Designing an antibody against a Hymenobacter SusG-like domain

The target is an alpha-amylase SusG-like C-terminal domain-containing protein from Hymenobacter, possibly just one domain of it. The site is a stretch of strands and connecting loops toward its C-terminal end, and the binder is an antibody Fv with heavy and light chains.

Target sequence: MHKLLLAEKRAYKQLLGARVGSAALRVGTPTAYSTANVCAFTKTAGSEQAFVVANVRNSTQAYPLPATLANTTWTYALTGGSFTLGTTLALPAYGYLVLKK

Starting design: VH: EVQLVESGGGLVQPGGSLKLSCAASGFTISNRWIHWVRQASGKGLEWVGRIKPKSDGSATAYAASMRGRLTISRDDSKNTAFLQMNSLKSDDTAMYYCVIPLNPSFLQWGQGTLVTVSS VL: DIVMTQSPLSLSVTPGEPASISCRSSQSLVIGGGFNALEWYLQKPGQSPQPLIYLASNRFSGVPDRFSGSGSGTDFTLKIIRVEAEDAGTYYCMQNVQTPRTFGQGTRLEIK

Here is the predicted structure of the unmutated complex.
Amino acid sequence: MHKLLLAEKRAYKQLLGARVGSAALRVGTPTAYSTANVCAFTKTAGSEQAFVVANVRNSTQAYPLPATLANTTWTYALTGGSFTLGTTLALPAYGYLVLKK
Amino acid sequence: EVQLVESGGGLVQPGGSLKLSCAASGFTISNRWIHWVRQASGKGLEWVGRIKPKSDGSATAYAASMRGRLTISRDDSKNTAFLQMNSLKSDDTAMYYCVIPLNPSFLQWGQGTLVTVSS
Amino acid sequence: DIVMTQSPLSLSVTPGEPASISCRSSQSLVIGGGFNALEWYLQKPGQSPQPLIYLASNRFSGVPDRFSGSGSGTDFTLKIIRVEAEDAGTYYCMQNVQTPRTFGQGTRLEIK
């Protein structure tokens, strides 16, 4: 309970910080891709897109990516580095990413 | 077979210009980030810059020491990326590589093209 | 820029023995909860660099399982459990947290 709340709080803080630099996070149209164990969604505003994915469990989750997201490359929302998605994403306990284009 | 081939290197005088090419075969570059990395003889690796896909506005970024002297571009119809280098200095002498991430577990490097800047 | 520091800078190993290479970053390489943007490369003499490890601990396709990566935050290690002659070359770590990407200075591995 306490660890889940902390992980949710950290993901939420990163999302809020990233919204300043992303119109998609601020005003984009959401699309949900969540499962029982993984909170996942995109937000799209024109050519801008963001992808948020978070494991809400205290165990590793193998998240199968939707076909439209598989094998795509993104920028970390708060830095300039890149992250290339495969067909699945291994998320450690309470693991998360905030990505943008 | 997946392959990247750089070309356009050679000997130039300080202050000169060169345009390097990176031709891809066995895959298309249209949705790919394309990086340039260089290595002076006997030295380590140095990231030079990159260009994003056209779908991401072909946005570029460069190492601070290279800003203003380099232009990275792409021609997706020719499956080729380019590195235009201007105002070359002797410390730009290096092997230049293009590097393209294909998926999380596969990163394609070219064989390199040598640029020598000497009087 | 994030500074990447490798140690040792040179290493000489008998075939069949283990090798260990350290990489330290001037800033955290954490890119989200539970992810570290650290890569390892091998450059054999006369060749372009070849990828070994991504996200600190995942092997690139085709990399033998004698190579393993570990670490988090600012301290990372590449291990080779039984060195082979073909492992000779210079090993580089690289961060992909932010632009510009930066490499360590390299560790030369020689086979006795």

Numbering is sequential along each chain. Every structure and effect on binding here is a computer's estimate, not a measured result. Each step is made from, and compared with, the best design so far.

Step 1. Problem: Light I31 rests on target Y76, while light G34 and T99 graze target P92 and G80, respectively. Can I order light I31T/G34D/T99S without a predicted loss of binding? Solution: No, predicted binding drops sharply, and the starting design stays. The variant cannot be placed reliably on the target. Less hydrophobic cover for Y76 or a new charge near P92 might be responsible, but the swaps cannot be separated.

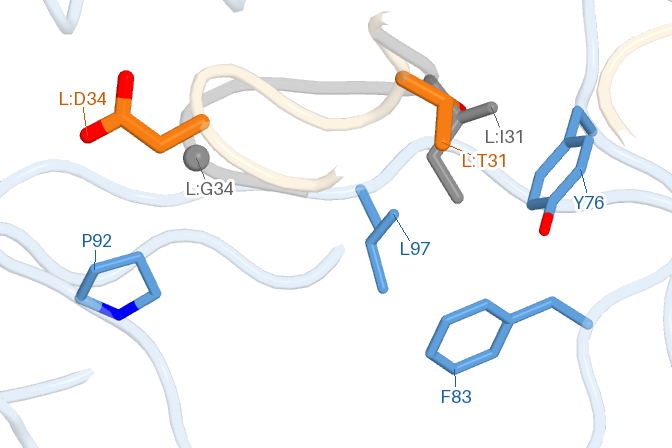
Light I31T/G34D laid onto the earlier pose near target Y76 and P92, with old side chains gray, new ones orange and target residues blue. In every panel, a dashed line is a polar contact in that particular model; the text follows the consensus of the predictions, so the two can differ.

Step 2. Problem: Heavy N103 lightly touches target N71 and T84, and light T99 grazes target G80. Statement: heavy N103H with light T99D would impair predicted recognition. True? Solution: True, it is expected to suffer badly, so both are dropped. The pose shifts, leaving heavy H103 brushing target T73 and light D99 without a steady partner. Heavy W33 loses target T73, and heavy P104 loses target L85 and G86. Either swap could be unsettling these neighbors.

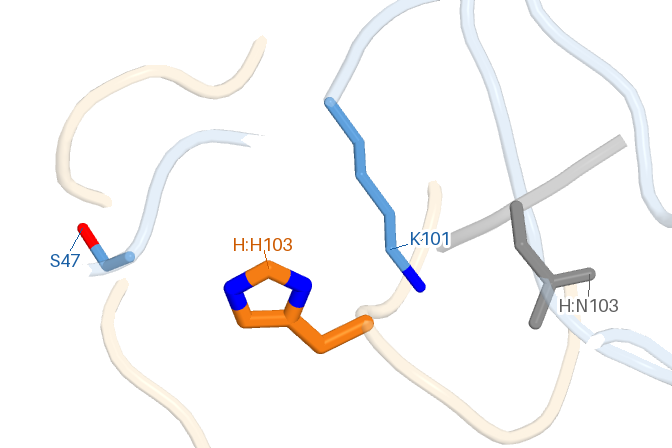
Heavy N103H, with the old binder laid onto the new pose and target S47 and K101 drawn.

Step 3. Problem: Light G34, in CDR-L1, just reaches target P92. Indicate whether light G34F raises, lowers or preserves predicted binding. Solution: It lowers it, and glycine stays. The ring lies against target P92 and G95, but light G33 loses its backbone hydrogen bond to target Y96, and light A37 leaves target Y76. The side chain probably displaces the loop without repaying the cost.

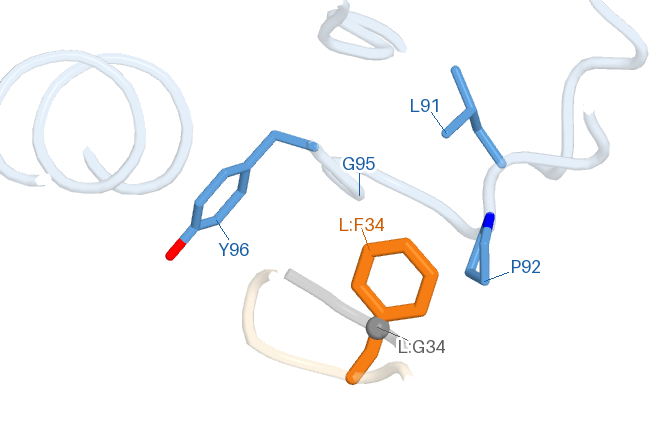
Light G34F beside target L91, P92, G95 and Y96.

Step 4. Problem: Heavy K52 grazes target T75, and light A37 sits against target Y76. Light V97 contacts target T79 and hydrogen-bonds through its backbone to T79 and G81. Can I order heavy K52S with light A37Y/V97A and expect to keep binding? Solution: No, binding likely falls steeply, and none is kept. No dependable pose emerges. Tyrosine may crowd target Y76, though this step cannot single out a cause.

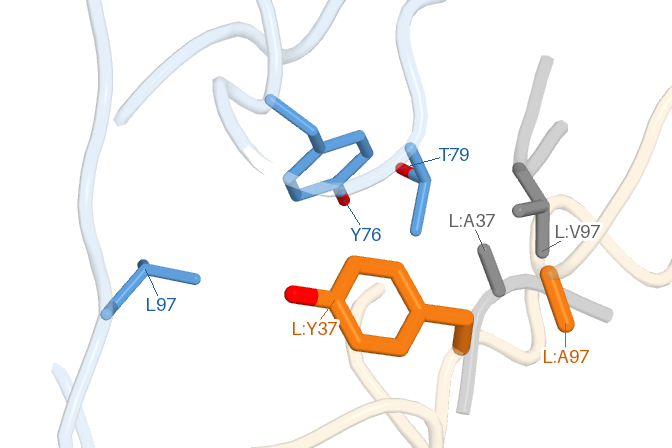
Light A37Y/V97A near target Y76, T79 and L97.

Step 5. Problem: Light G33 shares a backbone hydrogen bond with target Y96. Light F35 lies across target L89, L91, P92, Y96 and L97, and light Q98 skims target T79 to G81. Statement: light G33Y/F35Y/Q98T would impair predicted recognition. True? Solution: Not true; it should stay about steady, and the starting design remains. Light Y33 keeps the backbone bond and leans on target R10 and Y94 to Y96. Light Y35 loses target L89 but hydrogen-bonds to the target A90 backbone, as light T98 does to that of T79. These gains may merely offset the cost of shedding water from polar groups.

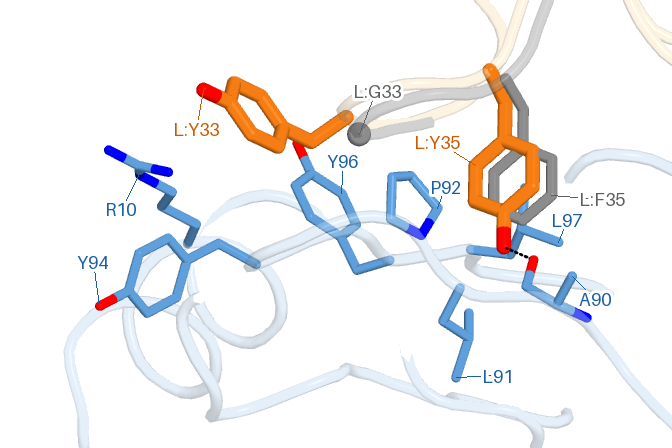
Light G33Y/F35Y among target R10, A90, P92, Y94 and Y96.

Step 6. Problem: Light G32 brushes target Q14, Y96 and L97, and light A37 touches target Y76. Indicate whether light G32I/A37F raises, lowers or preserves predicted binding. Solution: It lowers it, so neither is kept. The antibody takes a different pose, with light I32 on target Y96 and light F37 on target Y76 and F83. The original fit may lack room for the added bulk.

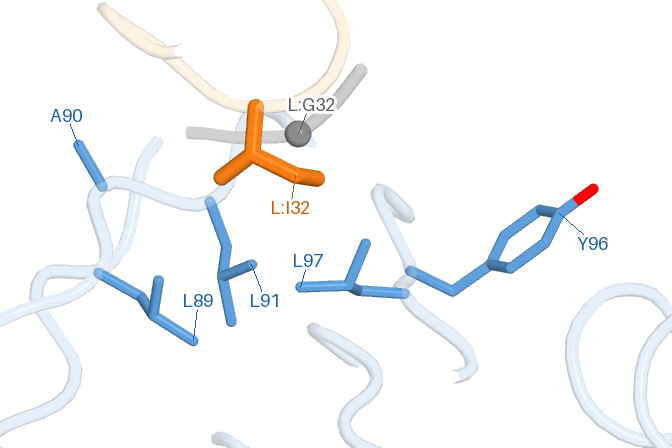
Light G32I, with the old binder laid onto the new pose, near target L91, Y96 and L97.

Step 7. Problem: Heavy W33, in CDR-H1, covers target T73 and S82. Can I order heavy W33Y without a predicted loss of binding? Solution: Yes, binding should hold steady, though the best design so far keeps tryptophan. Tyrosine covers the same two residues, suggesting that these small strand side chains do not need the larger ring.

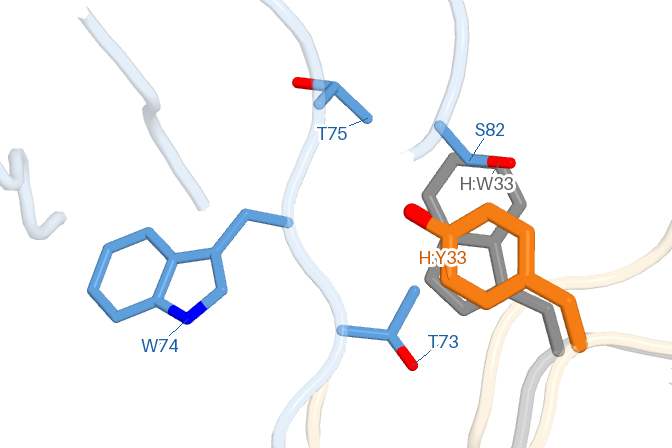
Heavy W33Y facing target T73, T75 and S82.

Step 8. Problem: Light G34 makes only glancing contact with target P92. Statement: light G34K would impair predicted recognition. True? Solution: Not true; modelled recognition is about unchanged, and glycine stays. Lysine lies along target P92 and G95, at the cost of the same two contacts as phenylalanine. This time, however, light G32 takes over the backbone bond to target Y96, and light Q98 gains target T79. That compensation may explain the difference.

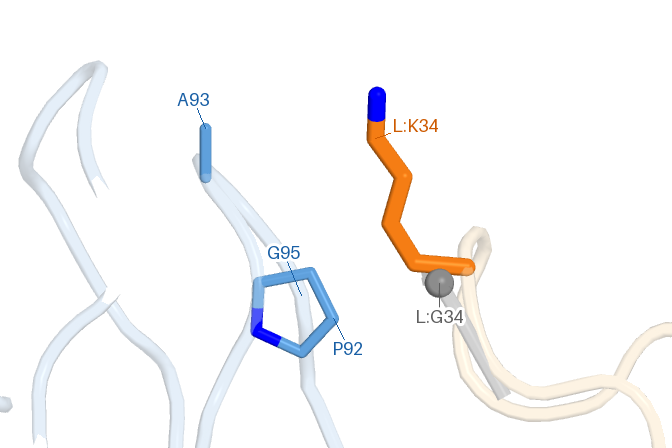
Light G34K beside target P92, A93 and G95.

Step 9. Problem: Light G32 sits at the edge of target Q14, Y96 and L97. Indicate whether light G32I alone raises, lowers or preserves predicted binding. Solution: It lowers it, and the swap is dropped. Isoleucine reaches target Q14, A77, L78, Y96 and V98, while light A37 loses target Y76. The contacts alone do not explain the decline; perhaps the loop needs glycine's backbone freedom here.

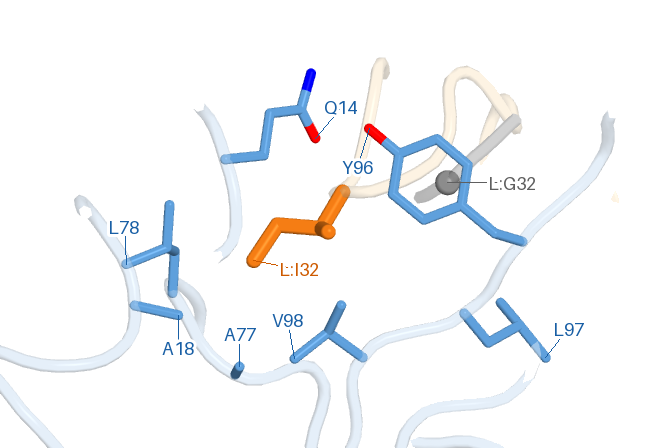
Light G32I among target Q14, A77, L78, Y96 and V98.

Step 10. Problem: Heavy S58 and L107 have no steady target contact, and light G33 bonds to the target Y96 backbone. Can I order heavy S58A/L107T with light G33R and expect to keep binding? Solution: Yes, binding should improve, and all three enter the best design so far. Light R33 keeps that bond, stretches along target Y94 to Y96 and hydrogen-bonds to the Y94 backbone, despite the like charge of target R10 nearby. The heavy positions still make no steady contact. Arginine is a plausible contributor, but the heavy swaps could act indirectly.

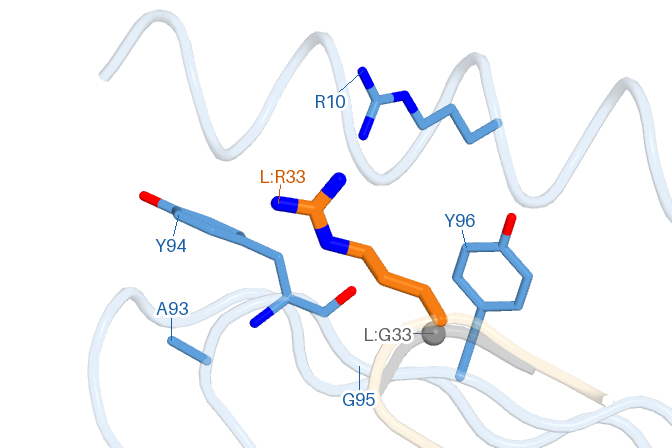
Light G33R near target R10, Y94, G95 and Y96.

Step 11. Problem: Heavy N103 grazes target N71 and T84, and light F35 covers the hydrophobic patch of target L89, L91, P92, Y96 and L97. Statement: heavy N103Y with light F35H would impair predicted recognition. True? Solution: True, it is expected to weaken, and both are dropped. Heavy Y103 meets target L85 and G86 and bonds to the T88 backbone. Light H35 loses target L89, and light R33 loses its bond to target Y94 and its contact with G95. Polar histidine may suit the patch poorly, or tyrosine may nudge the antibody aside.

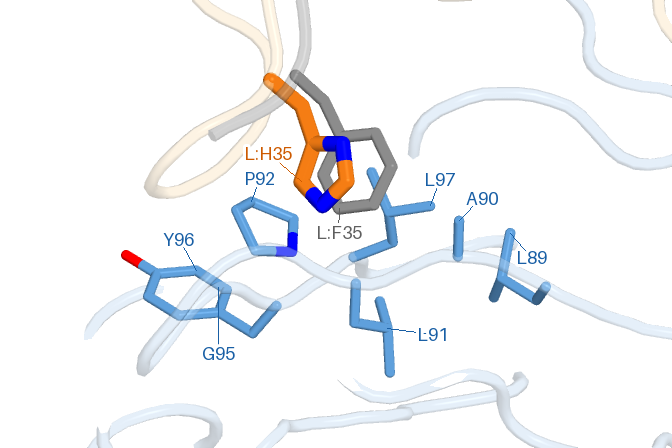
Light F35H against target L89, L91, P92, Y96 and L97.

Step 12. Problem: Heavy W33 now touches target T73, T75 and S82. Indicate whether heavy W33L raises, lowers or preserves predicted binding. Solution: It roughly preserves it, and tryptophan stays. Leucine keeps target T73 and S82 but not T75. Meanwhile, the heavy N31 backbone bonds to target T73, and light I31 gains target T79. Nonpolar cover seems sufficient here, with or without a ring.

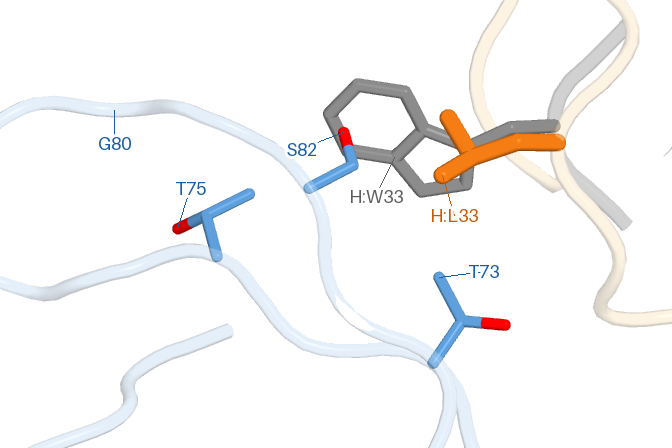
Heavy W33L facing target T73, T75 and S82.

Step 13. Problem: Heavy P104, in CDR-H3, rests along target F83 to G86. Can I order heavy P104Q without a predicted loss of binding? Solution: Yes, binding should improve, and the swap is carried forward. Glutamine still touches target F83, L85 and G86, pairs backbone to backbone with T84, and hydrogen-bonds to the backbones of G86 and T88. Light I31 also gains target T79. Proline has no backbone NH to donate, whereas glutamine offers both that and a side-chain amide, which probably suits this exposed strand edge.

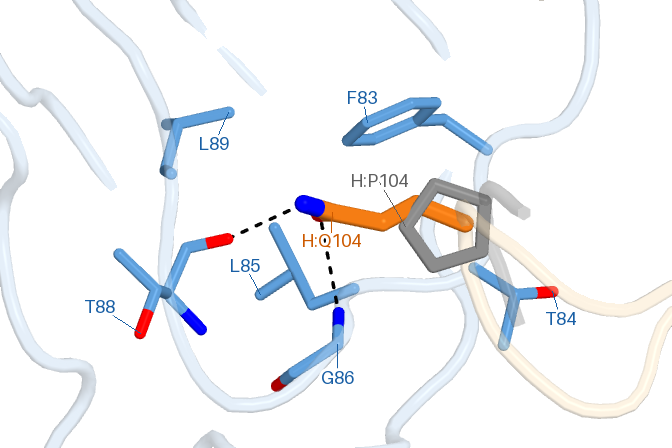
Heavy P104Q alongside target F83, T84, G86 and T88.

Step 14. Problem: Heavy P101 only skims target T84. Statement: heavy P101N would impair predicted recognition. True? Solution: Not true; it should stay about level, and proline remains. Asparagine brushes target S82 and T84 without hydrogen-bonding to them. Replacing a proline apparently helps little when the new donors find no partner.

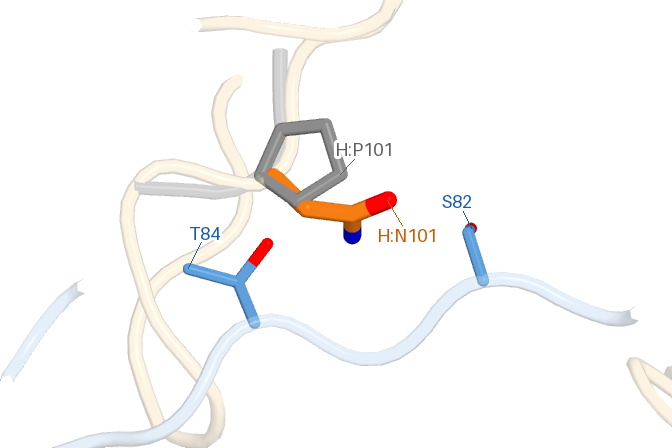
Heavy P101N near target S82 and T84.

Step 15. Problem: Light I31 touches target Y76 and T79. Light V97, in CDR-L3, rests on target T79 and bonds through its backbone to T79 and G81. Indicate whether light I31V/V97A raises, lowers or preserves predicted binding. Solution: It raises it, and both join the best design so far. Light V31 keeps both contacts, and light A97 keeps both bonds while giving up the packing against target T79. Smaller side chains may let the loops settle more comfortably, though neither swap is isolated. V97A also appeared in step 4, so it is evidently not harmful in every setting.

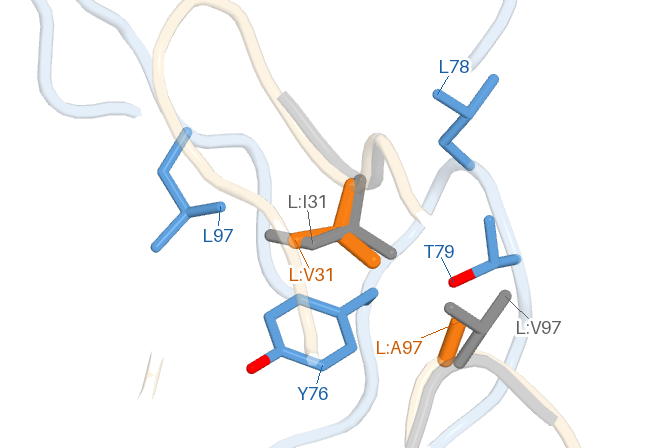
Light I31V/V97A around target Y76, L78 and T79.

Step 16. Problem: Light R33 runs along target Y94 to Y96 and bonds to the Y96 backbone. Can I order light R33K and expect to keep binding? Solution: Yes, binding should hold steady, and arginine stays. Lysine reproduces these contacts, suggesting that arginine's guanidinium tip is not essential.

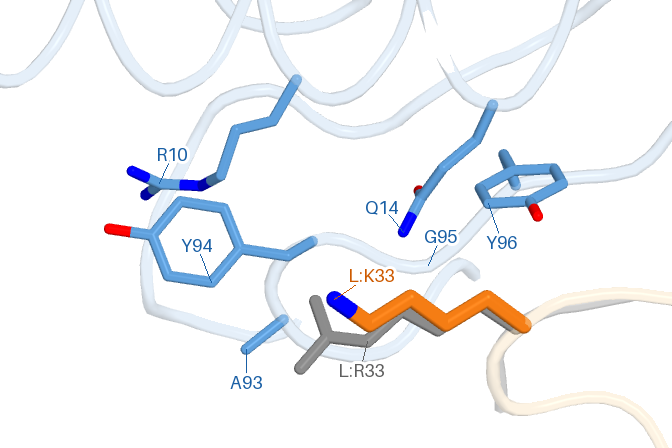
Light R33K beside target R10, Y94, G95 and Y96.

Step 17. Problem: Heavy N103 now sits against target N71 and G86. Light G32 grazes target L78, Y96 and L97, and light R33 holds target Y94 to Y96. Statement: heavy N103Q with light G32R/R33S would impair predicted recognition. True? Solution: True, it is expected to deteriorate greatly, and all are dropped. No trustworthy pose is found. Losing light G32 is a suspect, given step 9, but the other swaps may contribute.

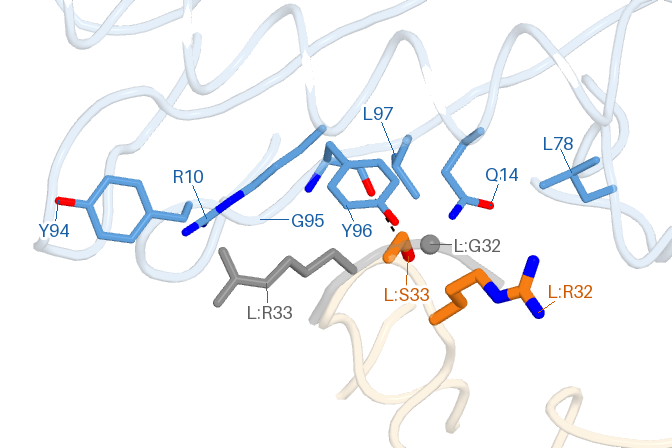
Light G32R/R33S near target R10, Q14, L78 and Y96.

Step 18. Problem: Heavy N103 contacts target N71 and G86, and light F35 covers target L91, P92, Y96 and L97. Indicate whether heavy N103S with light F35I raises, lowers or preserves predicted binding. Solution: It about preserves it, and the best design so far stands. Heavy S103 only brushes target N71 and T84 to G86, and light I35 retains just target L97. The contacts do not explain why these losses cost so little.

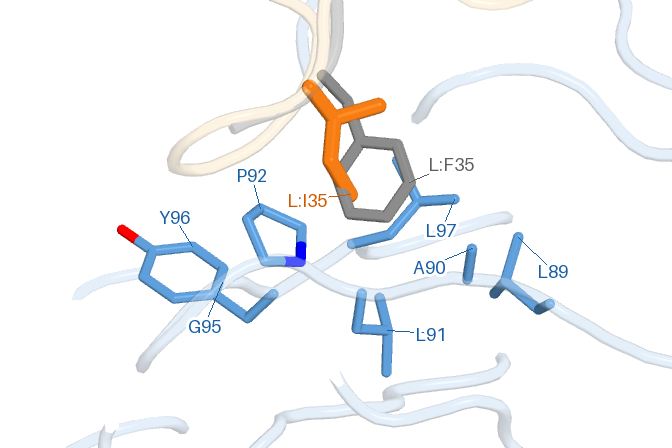
Light F35I near target L91, P92, Y96 and L97.

The best design overall comes from step 15 and carries heavy S58A/P104Q/L107T and light I31V/G33R/V97A. It is predicted to bind far better than the start, with a confidently modelled interface.

Final design: VH: EVQLVESGGGLVQPGGSLKLSCAASGFTISNRWIHWVRQASGKGLEWVGRIKPKSDGAATAYAASMRGRLTISRDDSKNTAFLQMNSLKSDDTAMYYCVIPLNQSFTQWGQGTLVTVSS VL: DIVMTQSPLSLSVTPGEPASISCRSSQSLVVGRGFNALEWYLQKPGQSPQPLIYLASNRFSGVPDRFSGSGSGTDFTLKIIRVEAEDAGTYYCMQNAQTPRTFGQGTRLEIK

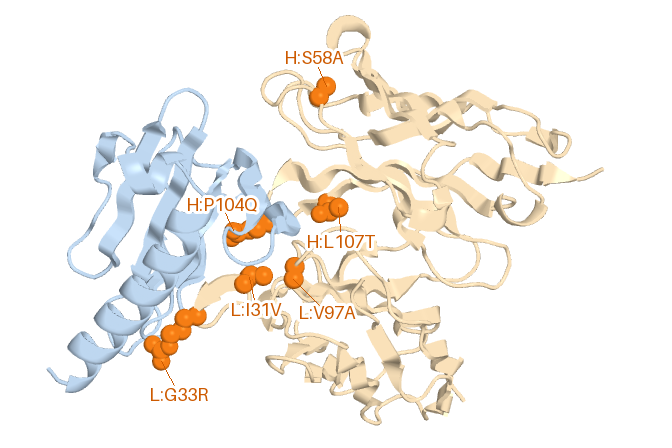
The whole final complex, with the target pale blue, the binder pale orange and side chains that differ from the start as orange spheres.

What does this target want? The predictions favor hydrogen bonds to its exposed backbone. Heavy Q104 supplies them at target T84, G86 and T88, and is the one swap shown to help by itself. Light A97 bonds to target T79 and G81, and light 33 to target Y96, with arginine or lysine serving equally.

Around these bonds, the predictions favor mostly nonpolar cover: light V31 and A37 at target Y76, tryptophan, tyrosine or leucine at heavy 33 over target T73 and S82, and phenylalanine at light 35 on the patch around target L97, where tyrosine and isoleucine were tolerated alongside other swaps. Light L55 on target F83 and light R101, hydrogen-bonded to target S82, complete the interface but were never varied.

The predictions argue for keeping glycine at light 32 and avoiding phenylalanine at light 34. Aromatics at light 37 and residues larger than asparagine at heavy 103 also deserve caution, though these were only tried in combinations. Extra contact is not enough on its own, especially when added bulk disturbs the loops.